# Editing a helical minibinder against pyridoxamine 5'-phosphate oxidase

A proline in a surface loop, followed by a run of alanines, marked the binding site on pyridoxamine 5'-phosphate oxidase from Actinomycetes. Beside it lay strands bearing both hydrophobic and charged side chains. All structures described here were modelled, and every effect on binding is a prediction drawn from them, not a measurement.

Target sequence: MTAARDLKELSEAEALRRLASVPFGRVVFTLHALPAVRPVNHVVADGRVVIRTNPGTVLSKEVAPAAAVVAFEADDLDPYERLGWSVIVTGIARPVTDQEEAERFKKLLQPWVQGGMDQVISIQPEIVNGFELVPLDDAS

Starting design: GFSDEEVEEVVRILREEGDEAAFRRLKSFASEEEWDEFRARIIERYERGEVSLSLVIQVQSLIARLAS

Computed backbone of the complex, before any changes:
Amino acid sequence: MTAARDLKELSEAEALRRLASVPFGRVVFTLHALPAVRPVNHVVADGRVVIRTNPGTVLSKEVAPAAAVVAFEADDLDPYERLGWSVIVTGIARPVTDQEEAERFKKLLQPWVQGGMDQVISIQPEIVNGFELVPLDDAS
Amino acid sequence: GFSDEEVEEVVRILREEGDEAAFRRLKSFASEEEWDEFRARIIERYERGEVSLSLVIQVQSLIARLAS
């Protein structure tokens, strides 16, 4: 029978490294006064979570006119080994309006869904929480 | 847009009188375009250390209600 796991809190630096190690996560935002969740491709660059999406999406419409506070979650959990990690960032989302910067990020972000994904949004982390499931360290 | 005094007034109302009073004040003089600008102004104040992130979230929620 598989032993239970310990839960280790990640430092901010460790959490951001984990976010950088996976190609997509979920952005959580407010849509018409309700919580909304959308999977998005991301990279971690310049200390920010950077995402690419379609300009006409509800996410783009909620962020594109002005800054907004959002959450971003990514994880890599193995349900069979019961190991892995999860990270949640709460931060300030802004459209990336500098054309050179936006083009650089677009090259790093290959869309998974066909269509014009020409909107780039950066999320500046303000609160970073991360946890890792690790084997019990119980005196082997 | 909003003057600094108008922004400060809404912040004061939120802190002292609560969400419903602030909602009524915002509704009384703002359009949807101005609410987006107001949210951005509050976020800038947060980034300068002048208000808490909690207050930003409160304002964001009120604006979402106004715009819905």

The 68-residue binder met the target mainly through its third helix, which carried Arg39, Ile43, Tyr46 and Glu47, and its fourth, which carried Leu53, Gln60 and Ala64. Each candidate was compared with the running best, initially this starting design.

## Asp36 to Gln, Arg39 to Gln, Leu53 to Ile

Binder Asp36 grazed target Pro65 and Ala66, Arg39 hydrogen-bonded to the target's Ala67 backbone, and Leu53 rested against target Ile127. With all three edited, predicted affinity was much lower. The candidate could not be placed reliably on the target. Glutamine may have lacked arginine's reach, although the other edits could share the blame.

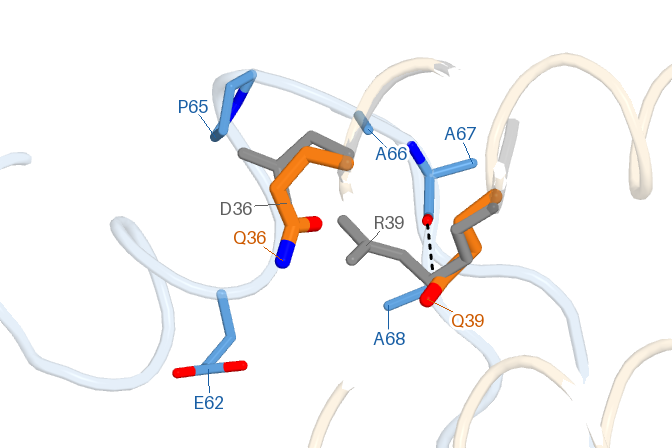
Arg39 to Gln and Asp36 to Gln near target Glu62 and Pro65 to Ala68, with old side chains in gray, new ones in orange and target residues in blue. Throughout, dashed lines are the polar contacts of just the one model drawn; the text follows the consensus of the predictions, so the two can differ.

## Arg39 to Val, Glu47 to Leu, Leu53 to Trp

Alongside Arg39's backbone bond and Leu53's contact with target Ile127, these edits involved binder Glu47, which lay against target Ile92 and formed a salt bridge with target Arg94. They were predicted to destabilize the complex severely. No dependable binding mode emerged, plausibly because valine and leucine cannot make the polar interactions they replaced.

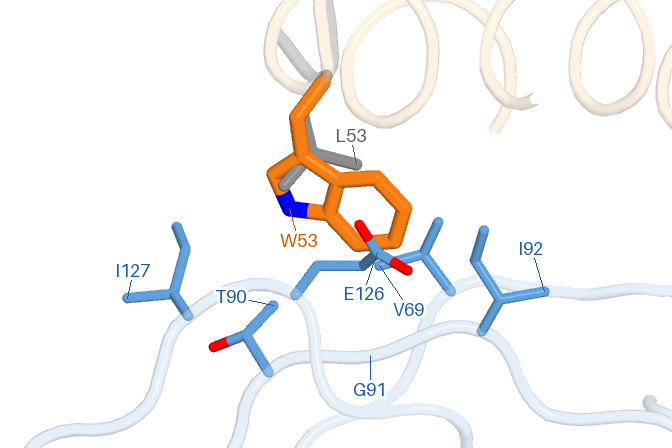
Leu53 to Trp, overlaid on the starting pose, with target Val69, Thr90 to Ile92, Glu126 and Ile127.

## Val7 to Ile, Glu47 to Leu

Binder Val7, in the first helix, had no lasting target contact, whereas Glu47 paired with target Arg94. Predicted binding was weaker. Leu47 still met target Ile92, and binder Arg65 settled against target Ala33, but the salt bridge was gone. Since Ile7 also stayed off the interface, the missing charge pair was the likelier cause.

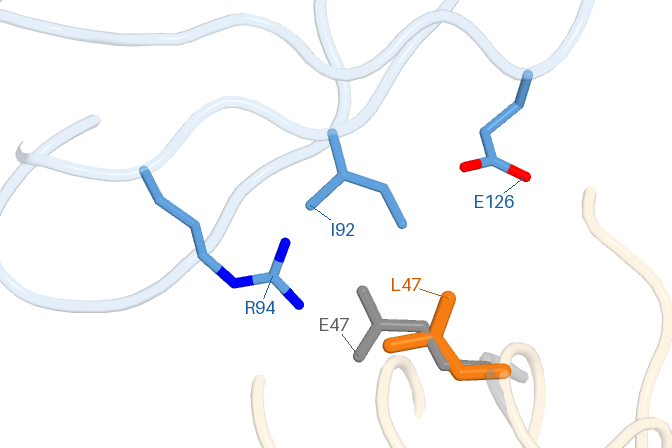
Glu47 to Leu beside target Ile92, Arg94 and Glu126.

## Tyr46 to Leu, Glu47 to Leu

Binder Tyr46 lay against target Ile92 and Glu126 and hydrogen-bonded to the latter, next to Glu47's salt bridge. The predicted effect of two leucines was strongly negative. The binder's position became uncertain, perhaps because the target's charged Arg94 and Glu126 had both lost their polar partners.

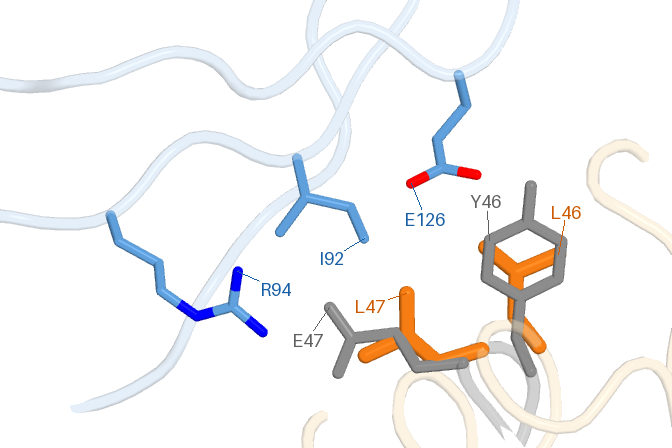
Glu47 to Leu and Tyr46 to Leu with target Ile92, Arg94 and Glu126.

## Asp36 to Asn, Arg39 to Ile, Ile57 to Leu

Binder Asp36 and Ile57 only brushed the target, at Pro65 and Ala66 and at Val69 respectively, while Arg39 bonded to its loop backbone. The combination was predicted to be highly damaging and yielded no trustworthy arrangement. Isoleucine's side chain cannot donate a hydrogen bond, making position 39 the main suspect.

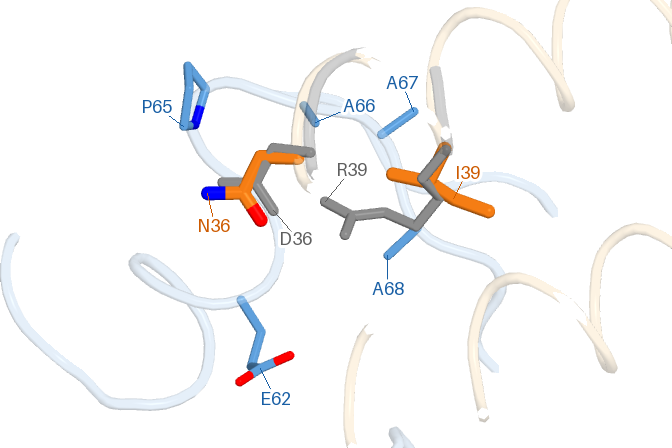
Arg39 to Ile and Asp36 to Asn near target Glu62 and Pro65 to Ala68.

## Ile43 to Leu, Glu47 to Lys, Arg65 to Lys

Binder Ile43 sat against target Ala67, Ala68 and Ile92, Glu47 paired with target Arg94, and Arg65 skimmed target Ala33. Predicted affinity fell sharply, and the complex could not be modelled with confidence. Lys47 would have faced Arg94 with a like charge, a plausible cause that was not separated from the two conservative edits.

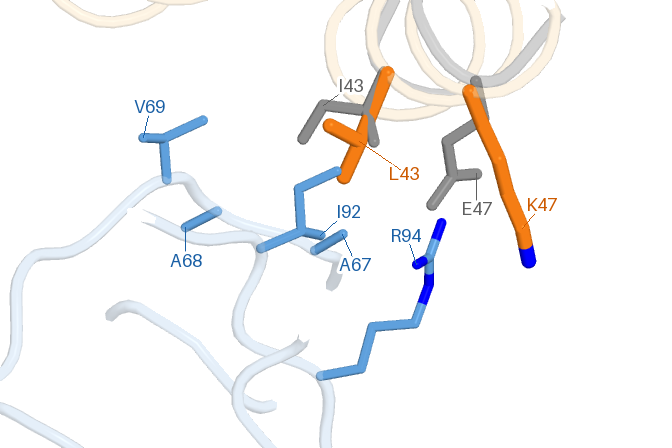
Ile43 to Leu and Glu47 to Lys, overlaid on the starting pose, with target Ala67 to Val69, Ile92 and Arg94.

## Tyr46 to His, Glu47 to Met, Leu53 to Phe

These three binder residues together covered target Ile92, Arg94, Glu126 and Ile127. The predicted effect was negative. His46 kept the hydrogen bond to Glu126 but left Ile92, and Phe53 spread across target Val69, Thr90, Ile92, Glu126 and Ile127. Met47 made only glancing contacts, and binder Ser68 lost its contact with target His32. Broader packing apparently did not offset the losses, which included the salt bridge.

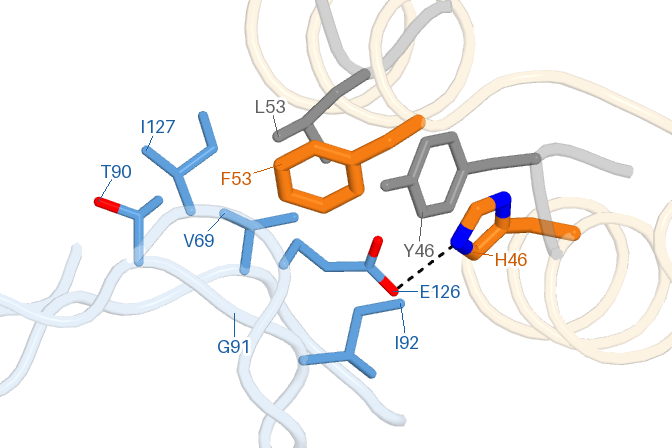
Leu53 to Phe and Tyr46 to His with target Val69, Thr90 to Ile92, Glu126 and Ile127.

## Arg39 to Tyr, Glu47 to Phe

Aromatic rings replaced the binder's links to the target's Ala67 backbone and Arg94. Predicted binding was far weaker, with no well-defined placement. Added bulk seemed a poor substitute for flexible, charged side chains at these polar sites.

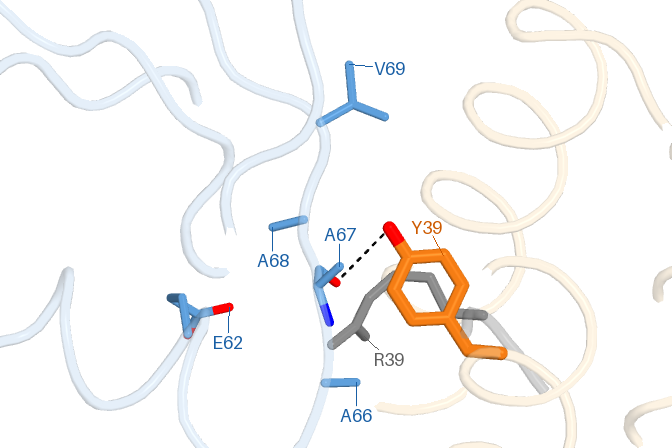
Arg39 to Tyr near target Glu62 and Ala66 to Val69.

## Ala40 to Val, Tyr46 to Arg

Binder Ala40 lightly touched target Ala66, and Tyr46 spanned target Ile92 and Glu126. The edits were predicted to destabilize the complex. Arginine could in principle have paired with Glu126, but the modelled pose was too uncertain to show this or to explain the loss.

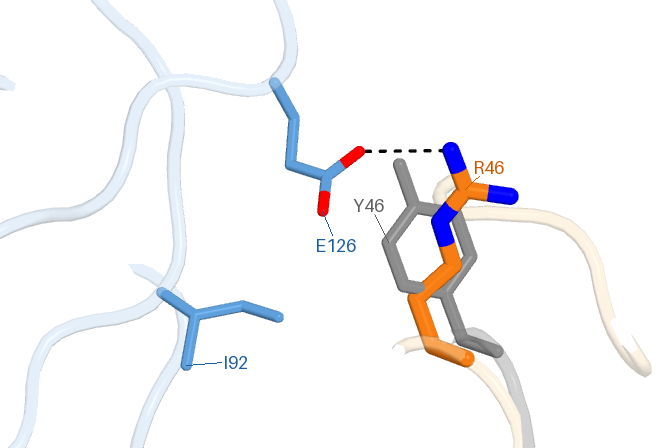
Tyr46 to Arg beside target Ile92 and Glu126.

## Ala40 to Gly, Ile57 to Tyr

Both binder positions were marginal, Ala40 near target Ala66 and Ile57 near target Val69. Predicted affinity was higher, and this candidate became the running best. Tyr57 packed against Val69, while Gly40 remained peripheral. Binder Leu53 gained target Ile92, although Ile43 lost target Ala68 and Glu47 lost Ile92. Better coverage of the hydrophobic Val69 may have helped, but neither edit was tested alone.

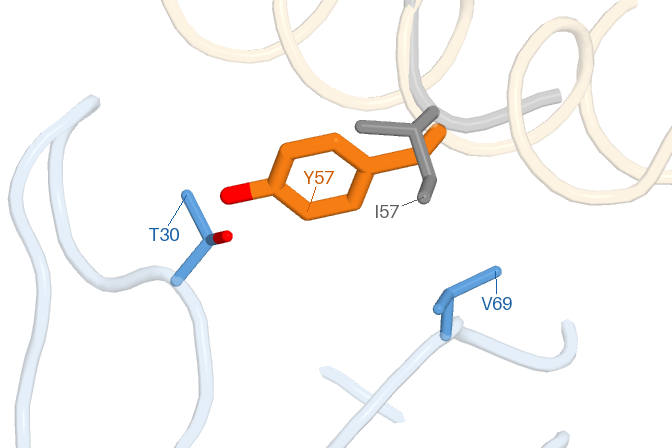
Ile57 to Tyr with target Thr30 and Val69.

## Val7 to Ile, Asp36 to Tyr, Val59 to Ile

In the running best, binder Asp36 lay against target Pro65, while Val7 and Val59 made no persistent contact. The edits were predicted to be advantageous and were carried forward. Tyr36 stayed on Pro65, and neither isoleucine engaged the target. Binder Arg39 gained a hydrogen bond to the target's Glu62 backbone and Ile43 regained target Ala68, while Leu53 left target Ile92. Aromatic rings often pack well on proline, which suggested, without proving, a contribution from Tyr36.

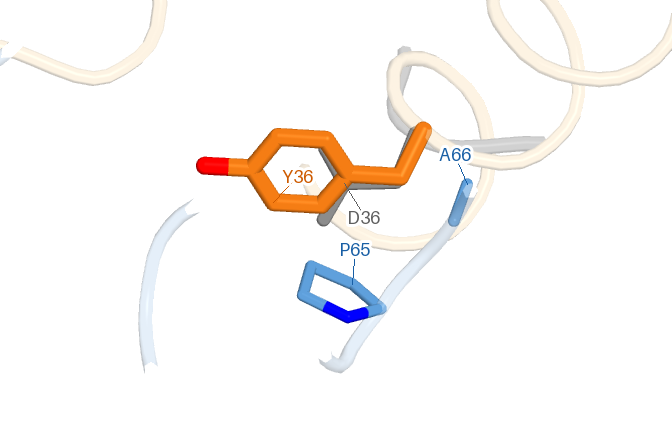
Asp36 to Tyr beside target Pro65 and Ala66.

## Tyr46 to Phe, Ser61 to Val, Ala67 to Val

Binder Tyr46 touched and hydrogen-bonded to target Glu126; the binder's Ser61 and Ala67 had no regular partners. The edits were predicted to be tolerated, with essentially no change, and the running best stood. Phe46 kept the packing without the hydrogen bond, Val61 grazed target Ala33, and binder Val67 stayed clear. Binder Gln60 gained a hydrogen bond to target Thr30, and Arg65 packed on Ala33. Either the hydroxyl mattered little or these gains compensated.

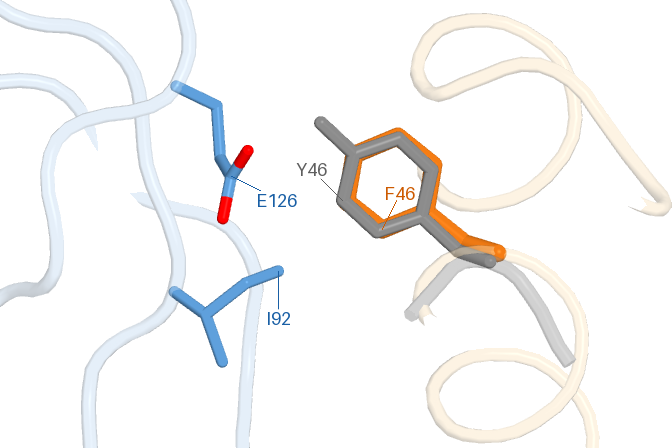
Tyr46 to Phe with target Ile92 and Glu126.

## Val56 to Ala, Ile59 to Val

Binder Val56 pressed against target Val69, while Ile59, here returned to its original valine, had no stable contact. The pair was predicted to stabilize the complex, giving a new running best. Ala56 only brushed Val69, which binder Ile43 now reached, and Val59 remained off the interface. The smaller residue at 56 may have let the helices settle more closely, though the reversion could also have contributed.

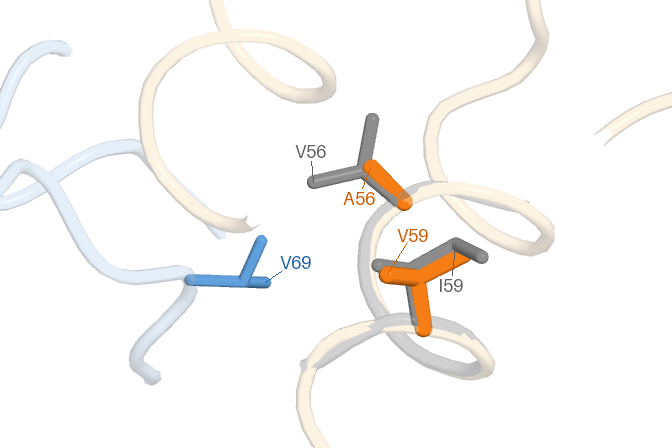
Val56 to Ala and Ile59 to Val with target Val69.

## Arg39 to Lys, Tyr46 to Trp, Leu53 to Gly

Binder Arg39 now bonded to the backbone of target Glu62, Ala66 and Ala67. Tyr46 engaged target Ile92 and Glu126, and Leu53 covered target Val69 and Ile127. Predicted affinity was lower. Lys39 kept only the Ala67 bond, and Gly53 made no sustained contact. Trp46 extended to target Val69 and Gly91 but lost the hydrogen bond. Binder Glu47 regained Ile92 yet approached the like-charged Glu126, and Ser68 left target His32. These losses probably outweighed the extra packing.

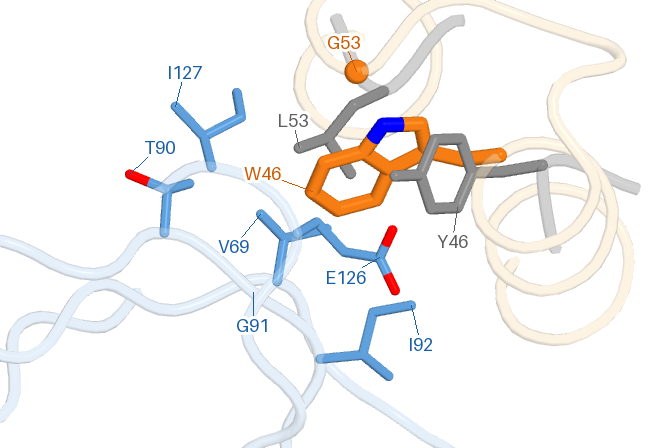
Tyr46 to Trp and Leu53 to Gly with target Val69, Thr90 to Ile92, Glu126 and Ile127.

## Leu53 to Val, Arg65 to Gln

Binder Leu53 bridged target Val69 and Ile127, and Arg65 just reached target Ala33. Predicted binding was much weaker. Val53 retained Val69 but not Ile127, while Gln65 touched Ala33 as lightly as before. The shorter residue at 53 was the likelier cause, although the contacts did not fully explain so large a loss.

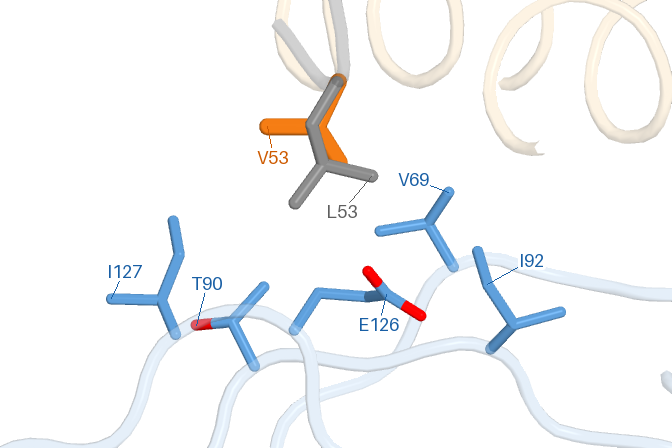
Leu53 to Val with target Val69, Thr90, Ile92, Glu126 and Ile127.

## Ile43 to Phe, Tyr46 to Lys, Ala56 to Leu

Binder Ile43 nestled among target Ala67, Ala68, Val69 and Ile92, Tyr46 met target Ile92 and Glu126, and Ala56 skimmed Val69. The predicted effect was strongly negative. Phe43 lost Ala68 and Val69, and Lys46 traded its packing for a salt bridge with Glu126. Leu56 packed on Val69, binder Leu53 gained Ile92 and Glu126, and Ser68 left target His32. Larger residues may have crowded the hydrophobic centre, and the new charge pair did not make up the difference.

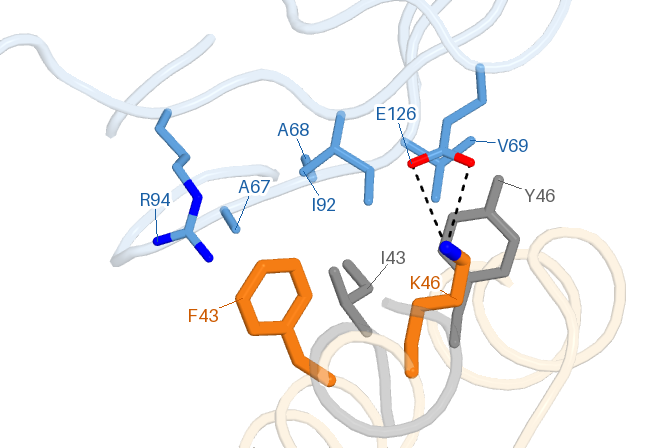
Ile43 to Phe and Tyr46 to Lys with target Ala67 to Val69, Ile92, Arg94 and Glu126.

## The resulting design

The best design overall came from the Val56 to Ala, Ile59 to Val candidate. It differed from the start by Val7 to Ile, Asp36 to Tyr, Ala40 to Gly, Val56 to Ala and Ile57 to Tyr. Its predicted binding was far stronger, and its interface was modelled with confidence.

Final design: GFSDEEIEEVVRILREEGDEAAFRRLKSFASEEEWYEFRGRIIERYERGEVSLSLAYQVQSLIARLAS

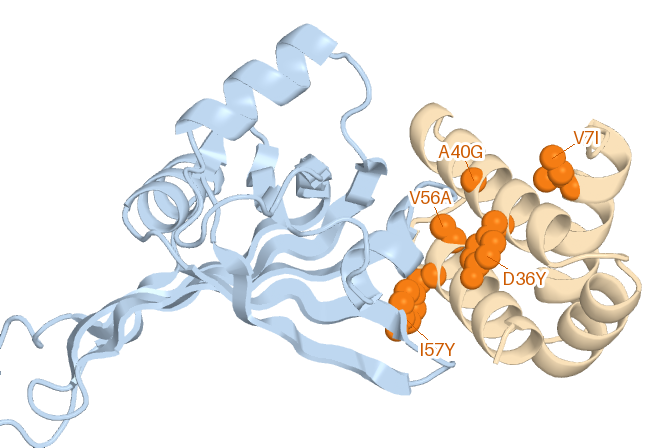
The whole final complex, with the target in pale blue, the binder in pale orange and side chains differing from the start as orange spheres.

## What this target wants from a binder

The predictions favored arginine at binder position 39, bonding to the target's backbone, and glutamate at 47, opposite target Arg94. They also favored the medium-sized hydrophobic Ile43 and Leu53 over target Val69, Ile92 and Ile127. Every candidate that replaced one of these four had lower predicted affinity, though always with other edits present. Position 46 suited tyrosine or phenylalanine against target Glu126.

Predicted gains accompanied tyrosines at 36 and 57, on target Pro65 and Val69, and small residues at 40 and 56. Binder Gln60, bonded to the Val69 backbone, and Ala64 and Ser68, on target Ala33 and His32, completed the interface but were never varied. The predictions argued against trading the charges at 39 and 47 for hydrophobic bulk, placing a positive charge at 46 or 47, shortening 53, or enlarging 43 and 56.